# Fitting a helical minibinder to a putative pre-16S rRNA nuclease

The binding site on this bacterial putative pre-16S rRNA nuclease posed a problem of mixed chemistry. Hydrophobic side chains lay among charged ones on a helical surface, next to a loop bearing aromatic rings. A binder had to cover the nonpolar patches while leaving nearby charges either a partner or access to water.

Target sequence: MQDNKTTNPPDSTDNKDAPKRGRILALDLGTKKVGIAVSDELQIAVRPVGTIKRASWKNFLKEVINYLAEYDAKALVLGLPLNSDGTESEMSTEARKIAGYFKLSLDIPVYLQDERVSTYQARGNLWKKGISGKKLEEIVDSEAAAIILEDFISVRNSQK

Starting minibinder, 77 residues: PSEAERGFVALVQRAFGVARRLIKNGRYRRALKVLSVLMEAIRKSPFKRNRGPYIRRVRSLQAEARRKLAIQEAAAQ

Predicted starting complex, target first:
């Protein structure tokens, strides 16, 4: 259907077709956990809603479907953690692969949002966390997802 | 530094990045919540390297967020 054009490099310029009304759900992908945020129906306010664990793809997809249904989301946004120079990182390549899987599995549009100025990426972050460390990770993950969604909406609005 | 300490440092730096973006975006209460949880994690951490600088940076961001929040709340009245 789509795709008579190019598979473009990292930065998405195709978010012009994003729904201008209805809730949008955003994901901040980590290797073990995913931060989640949601917009209101007018896309004015954005808030973190939690995290989910990345177990299997099937479990991950099921969790995402549950969130999409809970909020009646009309679009899904994934963060795209490019290197600072715009080249692909290991995680940005993973984000693109996962976005492709979502596009095949979901009947709503899926977008990628450039994260280069949003969050610091962590590699090998297996610090054995006490309660305070887990609490920090969870709030950081969900707030990072909210930032990704705010950036997506802001970029879309500037593309009139 | 051990793998565990590198993971802690990465999480701290990520938390600072998130807090700064929240402040830039005018989300001061949410930034203060992140900074509060970050301070607790720093103080309870077993890792002493850079602890003083981290605490000072948290305090600096808290002060900025509190000042801007007060201005924002005054303007909303």
């Amino acid at each position: 259907m789509q795709d008579n054009k190019t598979t473009n490099p990292p930065d998405s310029t195709d978010n012009k077709d994003a729904p201008k009304r209805g809730r949008i759900l955003a994901l901040d992908l980590g290797t073990k956990k995913v931060g989640i945020a949601v917009s209101d129906e007018l896309q004015i306010a954005v808030r973190p809603v939690g995290t989910i664990k990345r177990a299997s793809w099937k479990n991950f997809l099921k969790e995402v479907i549950n969130y999409l249904a809970e909020y009646d989301a009309k679009a899904l946004v994934l963060g795209l953690p490019l290197n600072s120079d715009g080249t692909e990182s290991e995680m940005s390549t993973e984000a693109r692969k996962i976005a492709g899987y979502f596009k095949l599995s979901l009947d709503i549009p899926v977008y990628l949002q450039d994260e280069r100025v949003s969050t610091y990426q962590a590699r090998g972050n297996l610090w054995k966390k006490g309660i305070s460390g887990k609490k920090l990770e969870e709030i950081v993950d969900s707030e990072a997802a909210a930032i990704i969604l705010e950036d997506f909406i802001s970029v879309r609005n500037s593309q009139k | 530094p051990s793998e565990a300490e590198r993971g802690f440092v990465a999480l701290v730096q990520r938390a600072f990045g998130v807090a700064r973006r929240l402040i830039k975006n005018g989300r001061y209460r949410r930034a203060l919540k992140v900074l509060s949880v970050l301070m607790e994690a720093i103080r309870k951490s077993p890792f002493k390297r850079n602890r003083g600088p981290y605490i000072r940076r948290v305090r600096s961001l808290q002060a900025e967020a509190r000042r801007k929040l007060a201005i924002q709340e005054a303007a909303a009245q």

All structures and outcomes were computed rather than measured, with each substitution judged by how a model rated the predicted interface. Each design was made from the best one so far, called the baseline, and compared with it.

## The start of helix 1 and the target loop

The binder substitution A4->E scored above the starting design. Alanine, near the beginning of helix 1, had only grazed target W127. Glutamate packed against target W127 and K129 and formed a salt bridge with the lysine, although binder Q13 lost its contact with target Y120. Longer reach and a complementary charge plausibly both helped, and E4 entered the baseline.

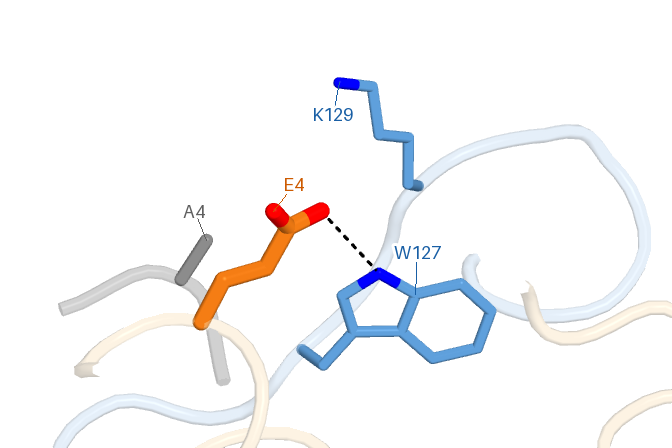
A4->E near target W127 and K129, with the old side chain in gray, the new one in orange and target residues in blue. Each close-up shows one of several predicted models, with close polar atoms joined by dashes; the text follows the consensus of the predictions, so the two can differ.

F8->M/A15->W brought a large predicted loss. In helix 1, F8 had rested on target W127, while A15 lay at the edge of contact with target L136 and V140. The variant could not be placed reliably on the target. Tryptophan may have been too bulky for the space, but its effect could not be separated from removal of the phenylalanine ring.

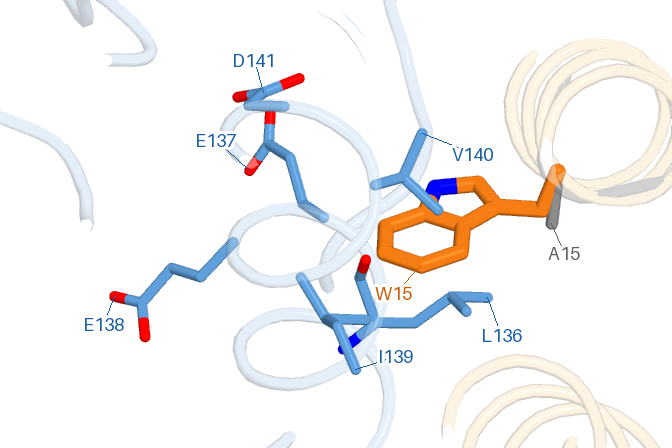
A15->W laid onto the earlier design's pose, beside target residues L136 through D141.

## The acidic and nonpolar face of the target helix

With R30->N, in helix 2, predicted binding was reduced. Arginine had packed against target E143, formed a salt bridge with it and hydrogen-bonded to the backbone of target V46. Asparagine still touched E143 and made a hydrogen bond to it, but the charge pair and backbone bond were gone, as was binder V18's contact with target I147. A short neutral group apparently replaced only part of what arginine supplied.

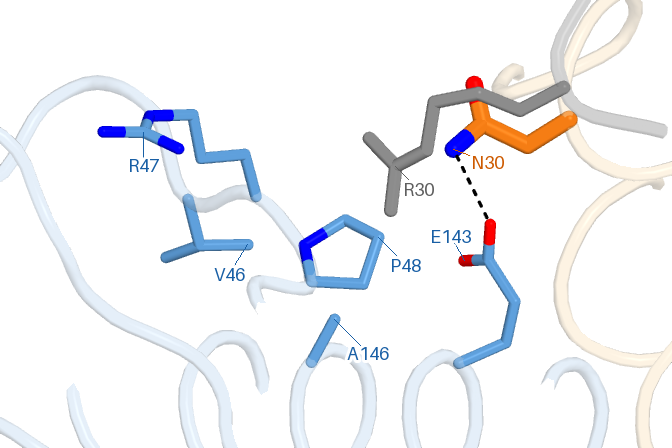
R30->N with target V46, P48, E143 and A146.

R14->K was expected to give a stronger binder. This helix 1 position kept its salt bridges to target D28 and D141 and its packing on A122 and V140. Lysine also touched target Y120, and binder V18 gained contact with target A144. The compact amine may have fitted between the acids more easily than arginine's broad guanidinium group, and K14 was carried forward.

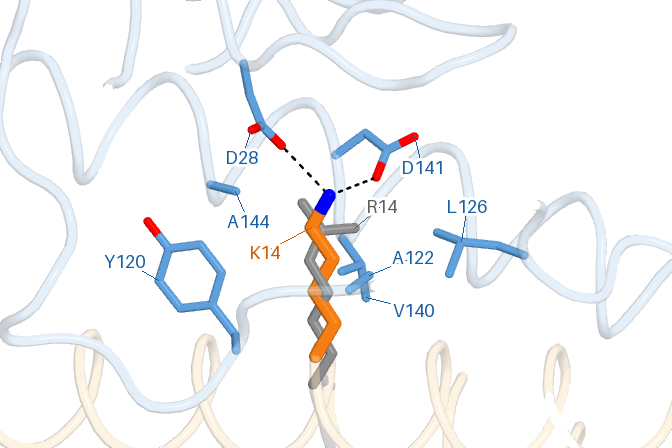
R14->K among target D28, Y120, A122, V140 and D141.

V18->F scored far below the baseline. One turn along helix 1 from K14, valine had nestled against target Y120, A144 and I147. No dependable arrangement of the complex emerged with phenylalanine, suggesting that a space suited to a small branched side chain could not take a ring.

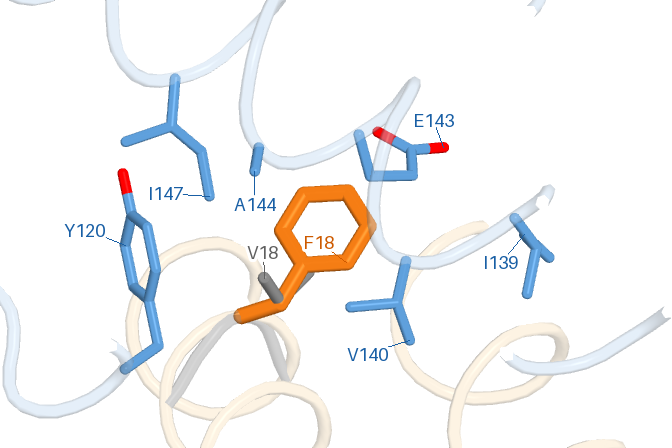
V18->F laid onto the earlier design's pose, near target Y120, E143, A144 and I147.

## Contacts around the target loop

A41->L left predicted binding essentially unchanged. In helix 2, alanine had contacted target S132 and L136, whereas leucine contacted S132 and W127. Binder A15 picked up target L136, but binder E4 and G7 lost contacts with target W127, and binder V18 lost target Y120. The gains and losses seemed to cancel, and the baseline kept A41.

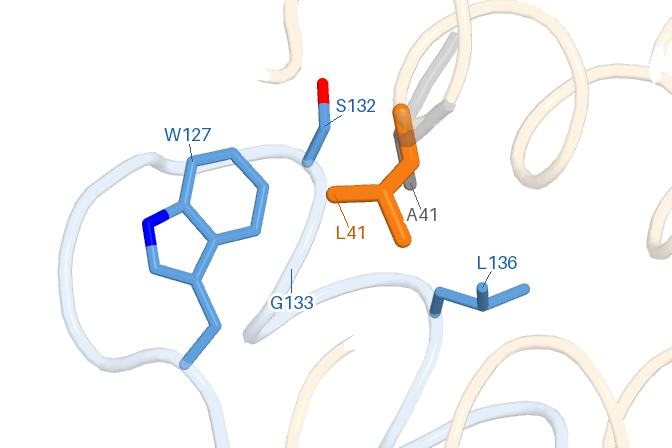
A41->L beside target W127, S132, G133 and L136.

G7->A/G17->Y produced a predicted gain. Binder G7 had shared a backbone hydrogen bond with target W127, and alanine instead packed on target G124 and L126. Binder G17 had scarcely reached target T119 and Y120, while tyrosine lay against target V117.

Contacts along the target loop shifted as well. Binder E4, P46 and F47 gained target I131, while binder E4 and F8 left target W127 and binder L11 left target L126. Replacing glycines can steady a helix as well as add surface, so either helix 1 substitution could have been responsible. Both joined the baseline.

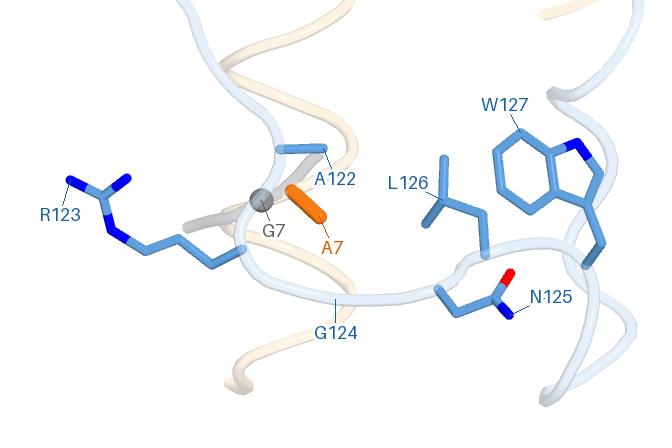
G7->A beside target residues A122 through W127.

## The central contacts of both binder helices

K33->M was expected to make a much weaker binder. Lysine and methionine at this helix 2 position both packed on target I139. Elsewhere, binder V34 lost target I139 and binder E4 lost its packing on target K129 and I131, while binder A41 gained target S132. The local contacts did not explain so large an effect.

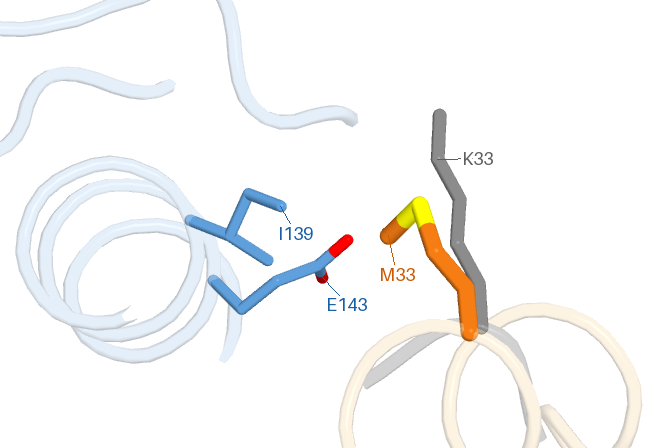
K33->M with target I139 and E143.

Predicted binding fell sharply with V18->W. In this baseline, valine sat against target E143, A144 and I147, and the tryptophan variant had no trustworthy placement. Together with the phenylalanine result, this pointed to a size limit at position 18, however hydrophobic the replacement.

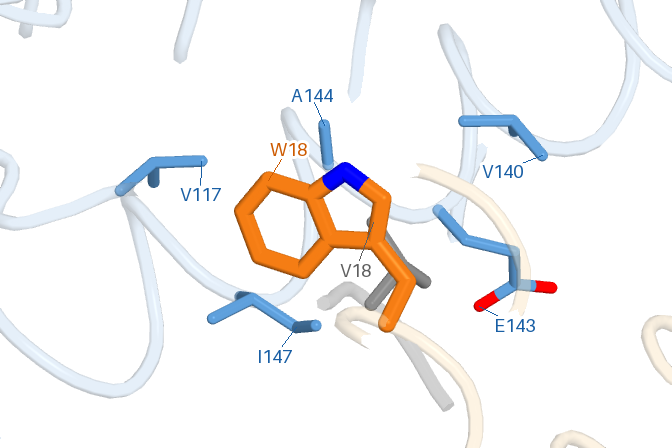
V18->W among target V117, V140, E143, A144 and I147.

R30->D/V37->G scored far below the baseline, and its binding geometry was uncertain. Aspartate put a negative charge where arginine had paired with target E143. Glycine removed a side chain that had covered target K135, L136 and I139, and may also have loosened helix 2. Either change offered a plausible cause.

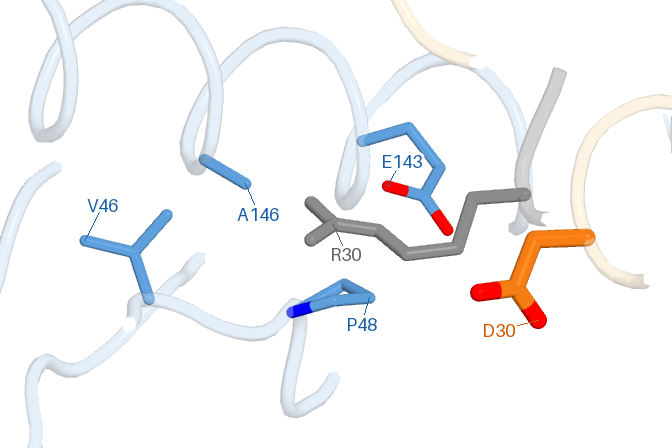
R30->D near target V46, P48, E143 and A146.

## Facing the target's carboxylates

K14->I led to a large predicted loss. Lysine had bridged target D28 and D141 while its hydrocarbon portion lay on target Y120 and V140. With isoleucine, the model found no convincing complex. A nonpolar side chain could have screened those acids from water without offering a countercharge.

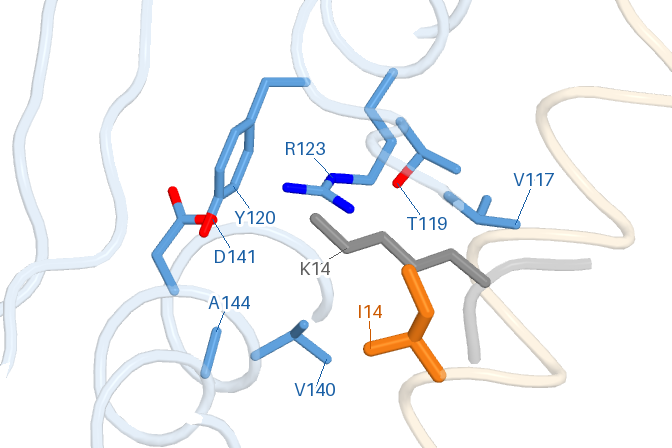
K14->I with target V117, Y120, V140 and D141.

For K14->H/L22->H, predicted binding was greatly reduced, and the binder's position could not be established. Histidine is shorter than lysine and mostly neutral, making it an unlikely partner for both target D28 and D141. Farther along helix 1, a polar ring replaced the leucine that had leaned on target E143. The design did not isolate the cost of either substitution.

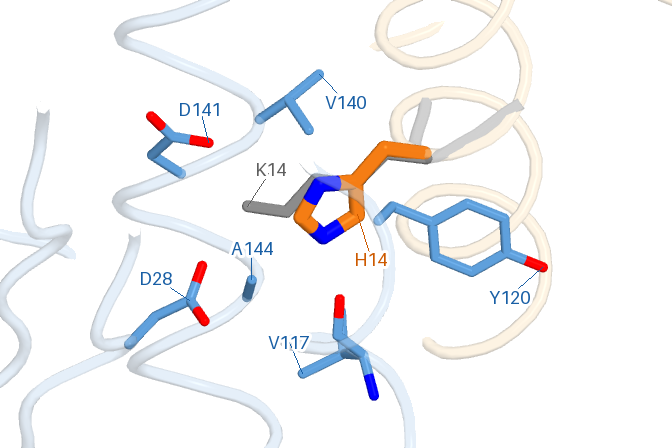
K14->H laid onto the earlier design's pose, near target D28, Y120, V140 and D141.

The reversion K14->R scored far below the baseline. Arginine preserved the salt bridges to target D28 and D141 and the contact with V140, but lacked lysine's packing on target Y120. This agreed with the earlier comparison and suggested that shape mattered along with charge, although the contact change was modest for such a drop.

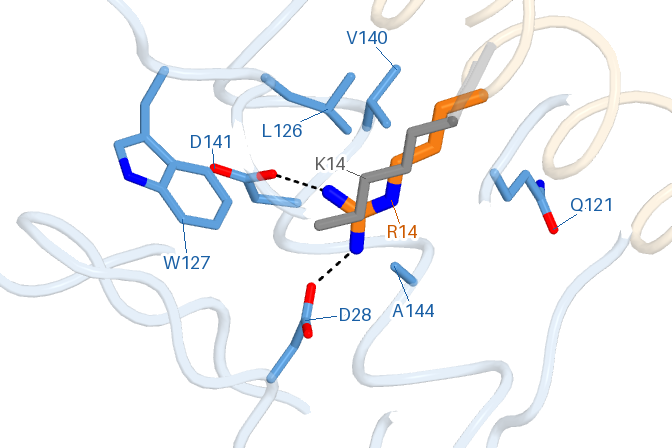
K14->R among target D28, L126, W127, V140 and D141.

R30->I was expected to yield a far weaker binder. Isoleucine still touched target E143 but could form no salt bridge. Binder F8 and L11 gained target W127, while binder E4, V37 and P46 lost packing on target K129, I139 and I131, respectively. As with asparagine, touching E143 seemed insufficient without a positive charge.

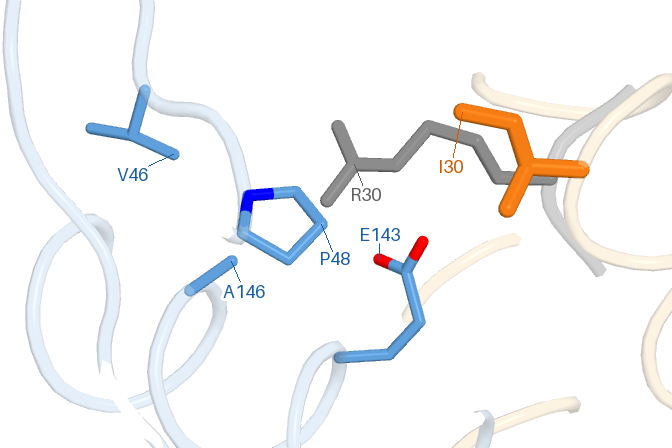
R30->I beside target V46, P48, E143 and A146.

## The helix ends and neighbouring nonpolar patches

E4->L/L38->Q caused a steep predicted loss. Leucine at position 4 packed on target L126 and K129, giving up the K129 salt bridge and the I131 contact. In helix 2, glutamine stayed against target L136, which binder A15 now also touched. Setting a polar amide on that hydrophobic side chain may have been costly, but neither substitution was tested alone.

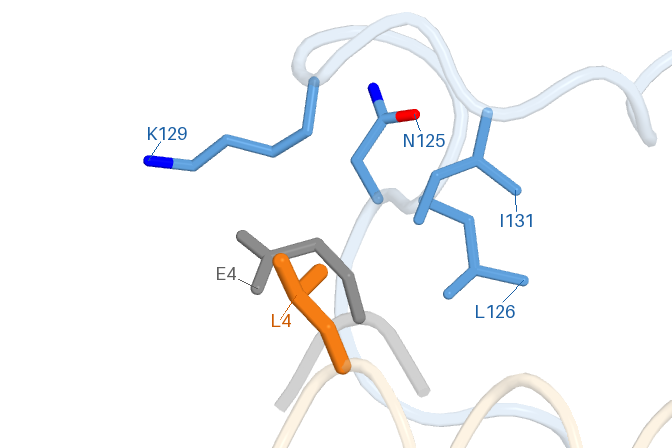
E4->L with target N125, L126, K129 and I131.

L22->I/K44->M scored far below the baseline. Isoleucine retained the contact with target E143, and methionine in helix 2 packed on target S132, which lysine had only brushed. Binder E4 and F8 gained target W127, and binder Y17 gained target I147. However, E4 stopped packing on target K129 and I131, and binder R27 lost its salt bridge to target E150. These indirect changes may have mattered, though they could not be assigned to one substitution.

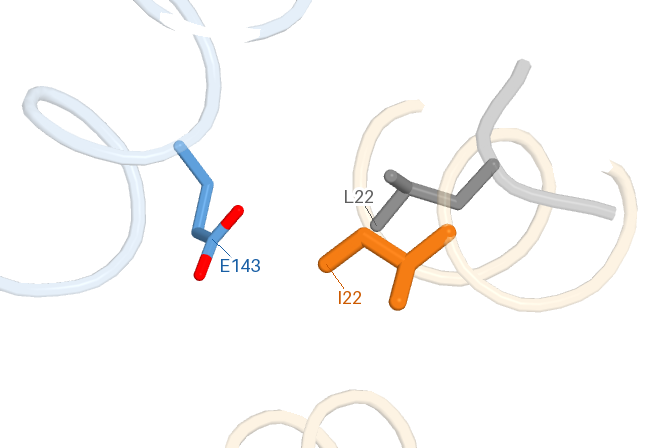
L22->I next to target E143.

With E4->M, predicted binding was about the same, so the baseline kept glutamate. Methionine maintained packing on target K129 and I131 and added L126, while binder K14 gained target V117. The salt bridge to K129 therefore appeared dispensable, at least when extra packing took its place.

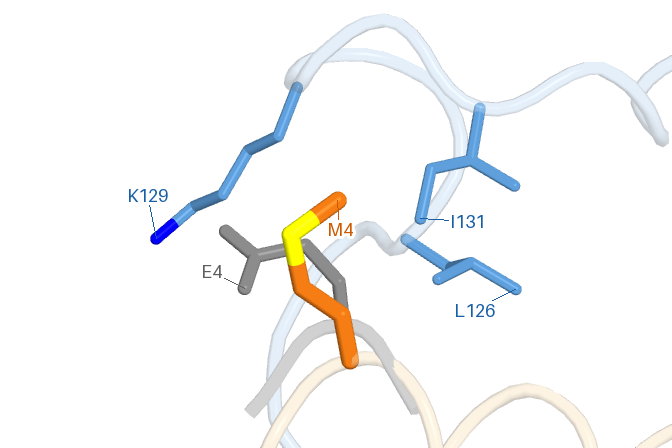
E4->M beside target L126, K129 and I131.

E4->F/L11->E greatly reduced predicted binding and left no reliable model of the complex. Phenylalanine removed the charge that had paired with target K129, a loss tolerated with methionine. Binder L11, in helix 1, had packed on target L136 and E137, so glutamate there would have faced a hydrophobic side chain and a like charge. That made position 11 a reasonable suspect, without excluding an effect of the ring at position 4.

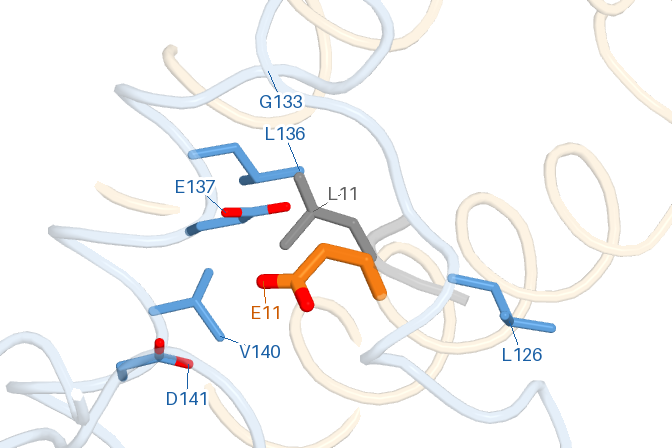
L11->E among target L126, L136, E137, V140 and D141.

A10->I/K44->E improved predicted binding, and both substitutions were kept. In helix 1, alanine had hardly reached target Y120 and A122, whereas isoleucine packed on both and on Q121. In helix 2, glutamate turned a marginal contact with target S132 into a hydrogen bond. Binder L11 gained target L126 and binder K14 gained target V117, while binder E4 and F47 left target I131 and E4 also came off target K129. The added packing, the hydrogen bond or both could have supplied the gain.

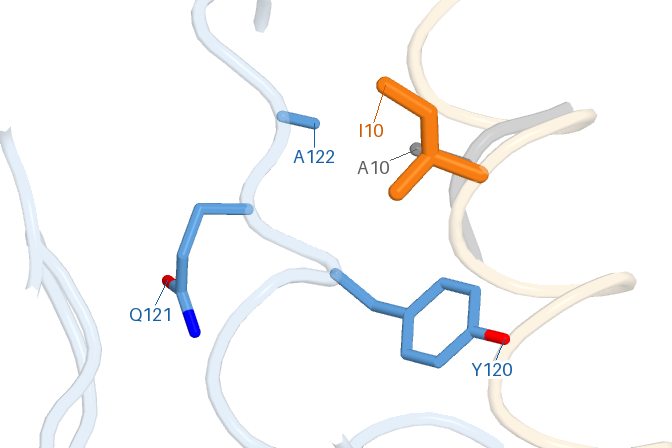
A10->I with target Y120, Q121 and A122.

## The interface as a whole

The best design carried A4->E/G7->A/A10->I/R14->K/G17->Y/K44->E and scored far above the starting minibinder.

Its sequence: PSEEERAFVILVQKAFYVARRLIKNGRYRRALKVLSVLMEAIRESPFKRNRGPYIRRVRSLQAEARRKLAIQEAAAQ

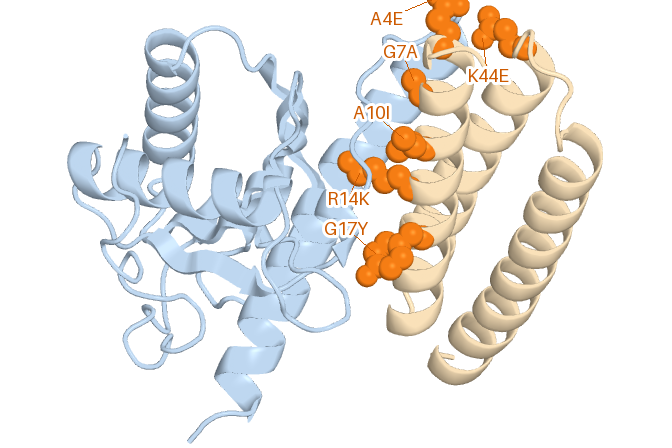
The final complex, with the target in pale blue, the binder in pale orange and side chains that differ from the start as orange spheres.

The predictions favored positive side chains opposite the target's acids. The clearest cases were lysine at binder position 14, facing target D28 and D141, and arginine at position 30, facing target E143 and the V46 backbone. Binder R21 paired with target E115 and D151, and binder R27 with target E150, although neither position was varied.

Among these charges, the favored design placed a compact valine at position 18 against target A144 and I147, and covered target L136 and I139 with binder L11, A15, V34, V37 and L38. Added bulk on helix 1 came through A7, I10 and Y17, each introduced in a paired substitution, and E44 offered target S132 a polar partner. Position 4 accepted glutamate or methionine, and position 41 alanine or leucine.

The predictions argued against aromatic rings at position 18, arginine or isoleucine at 14, loss of the positive charge at 30 and methionine at 33. With less certainty, because the substitutions came in pairs, they also disfavored bulk at 15, glycine at 37, replacement of L22 and polar side chains at 11 or 38.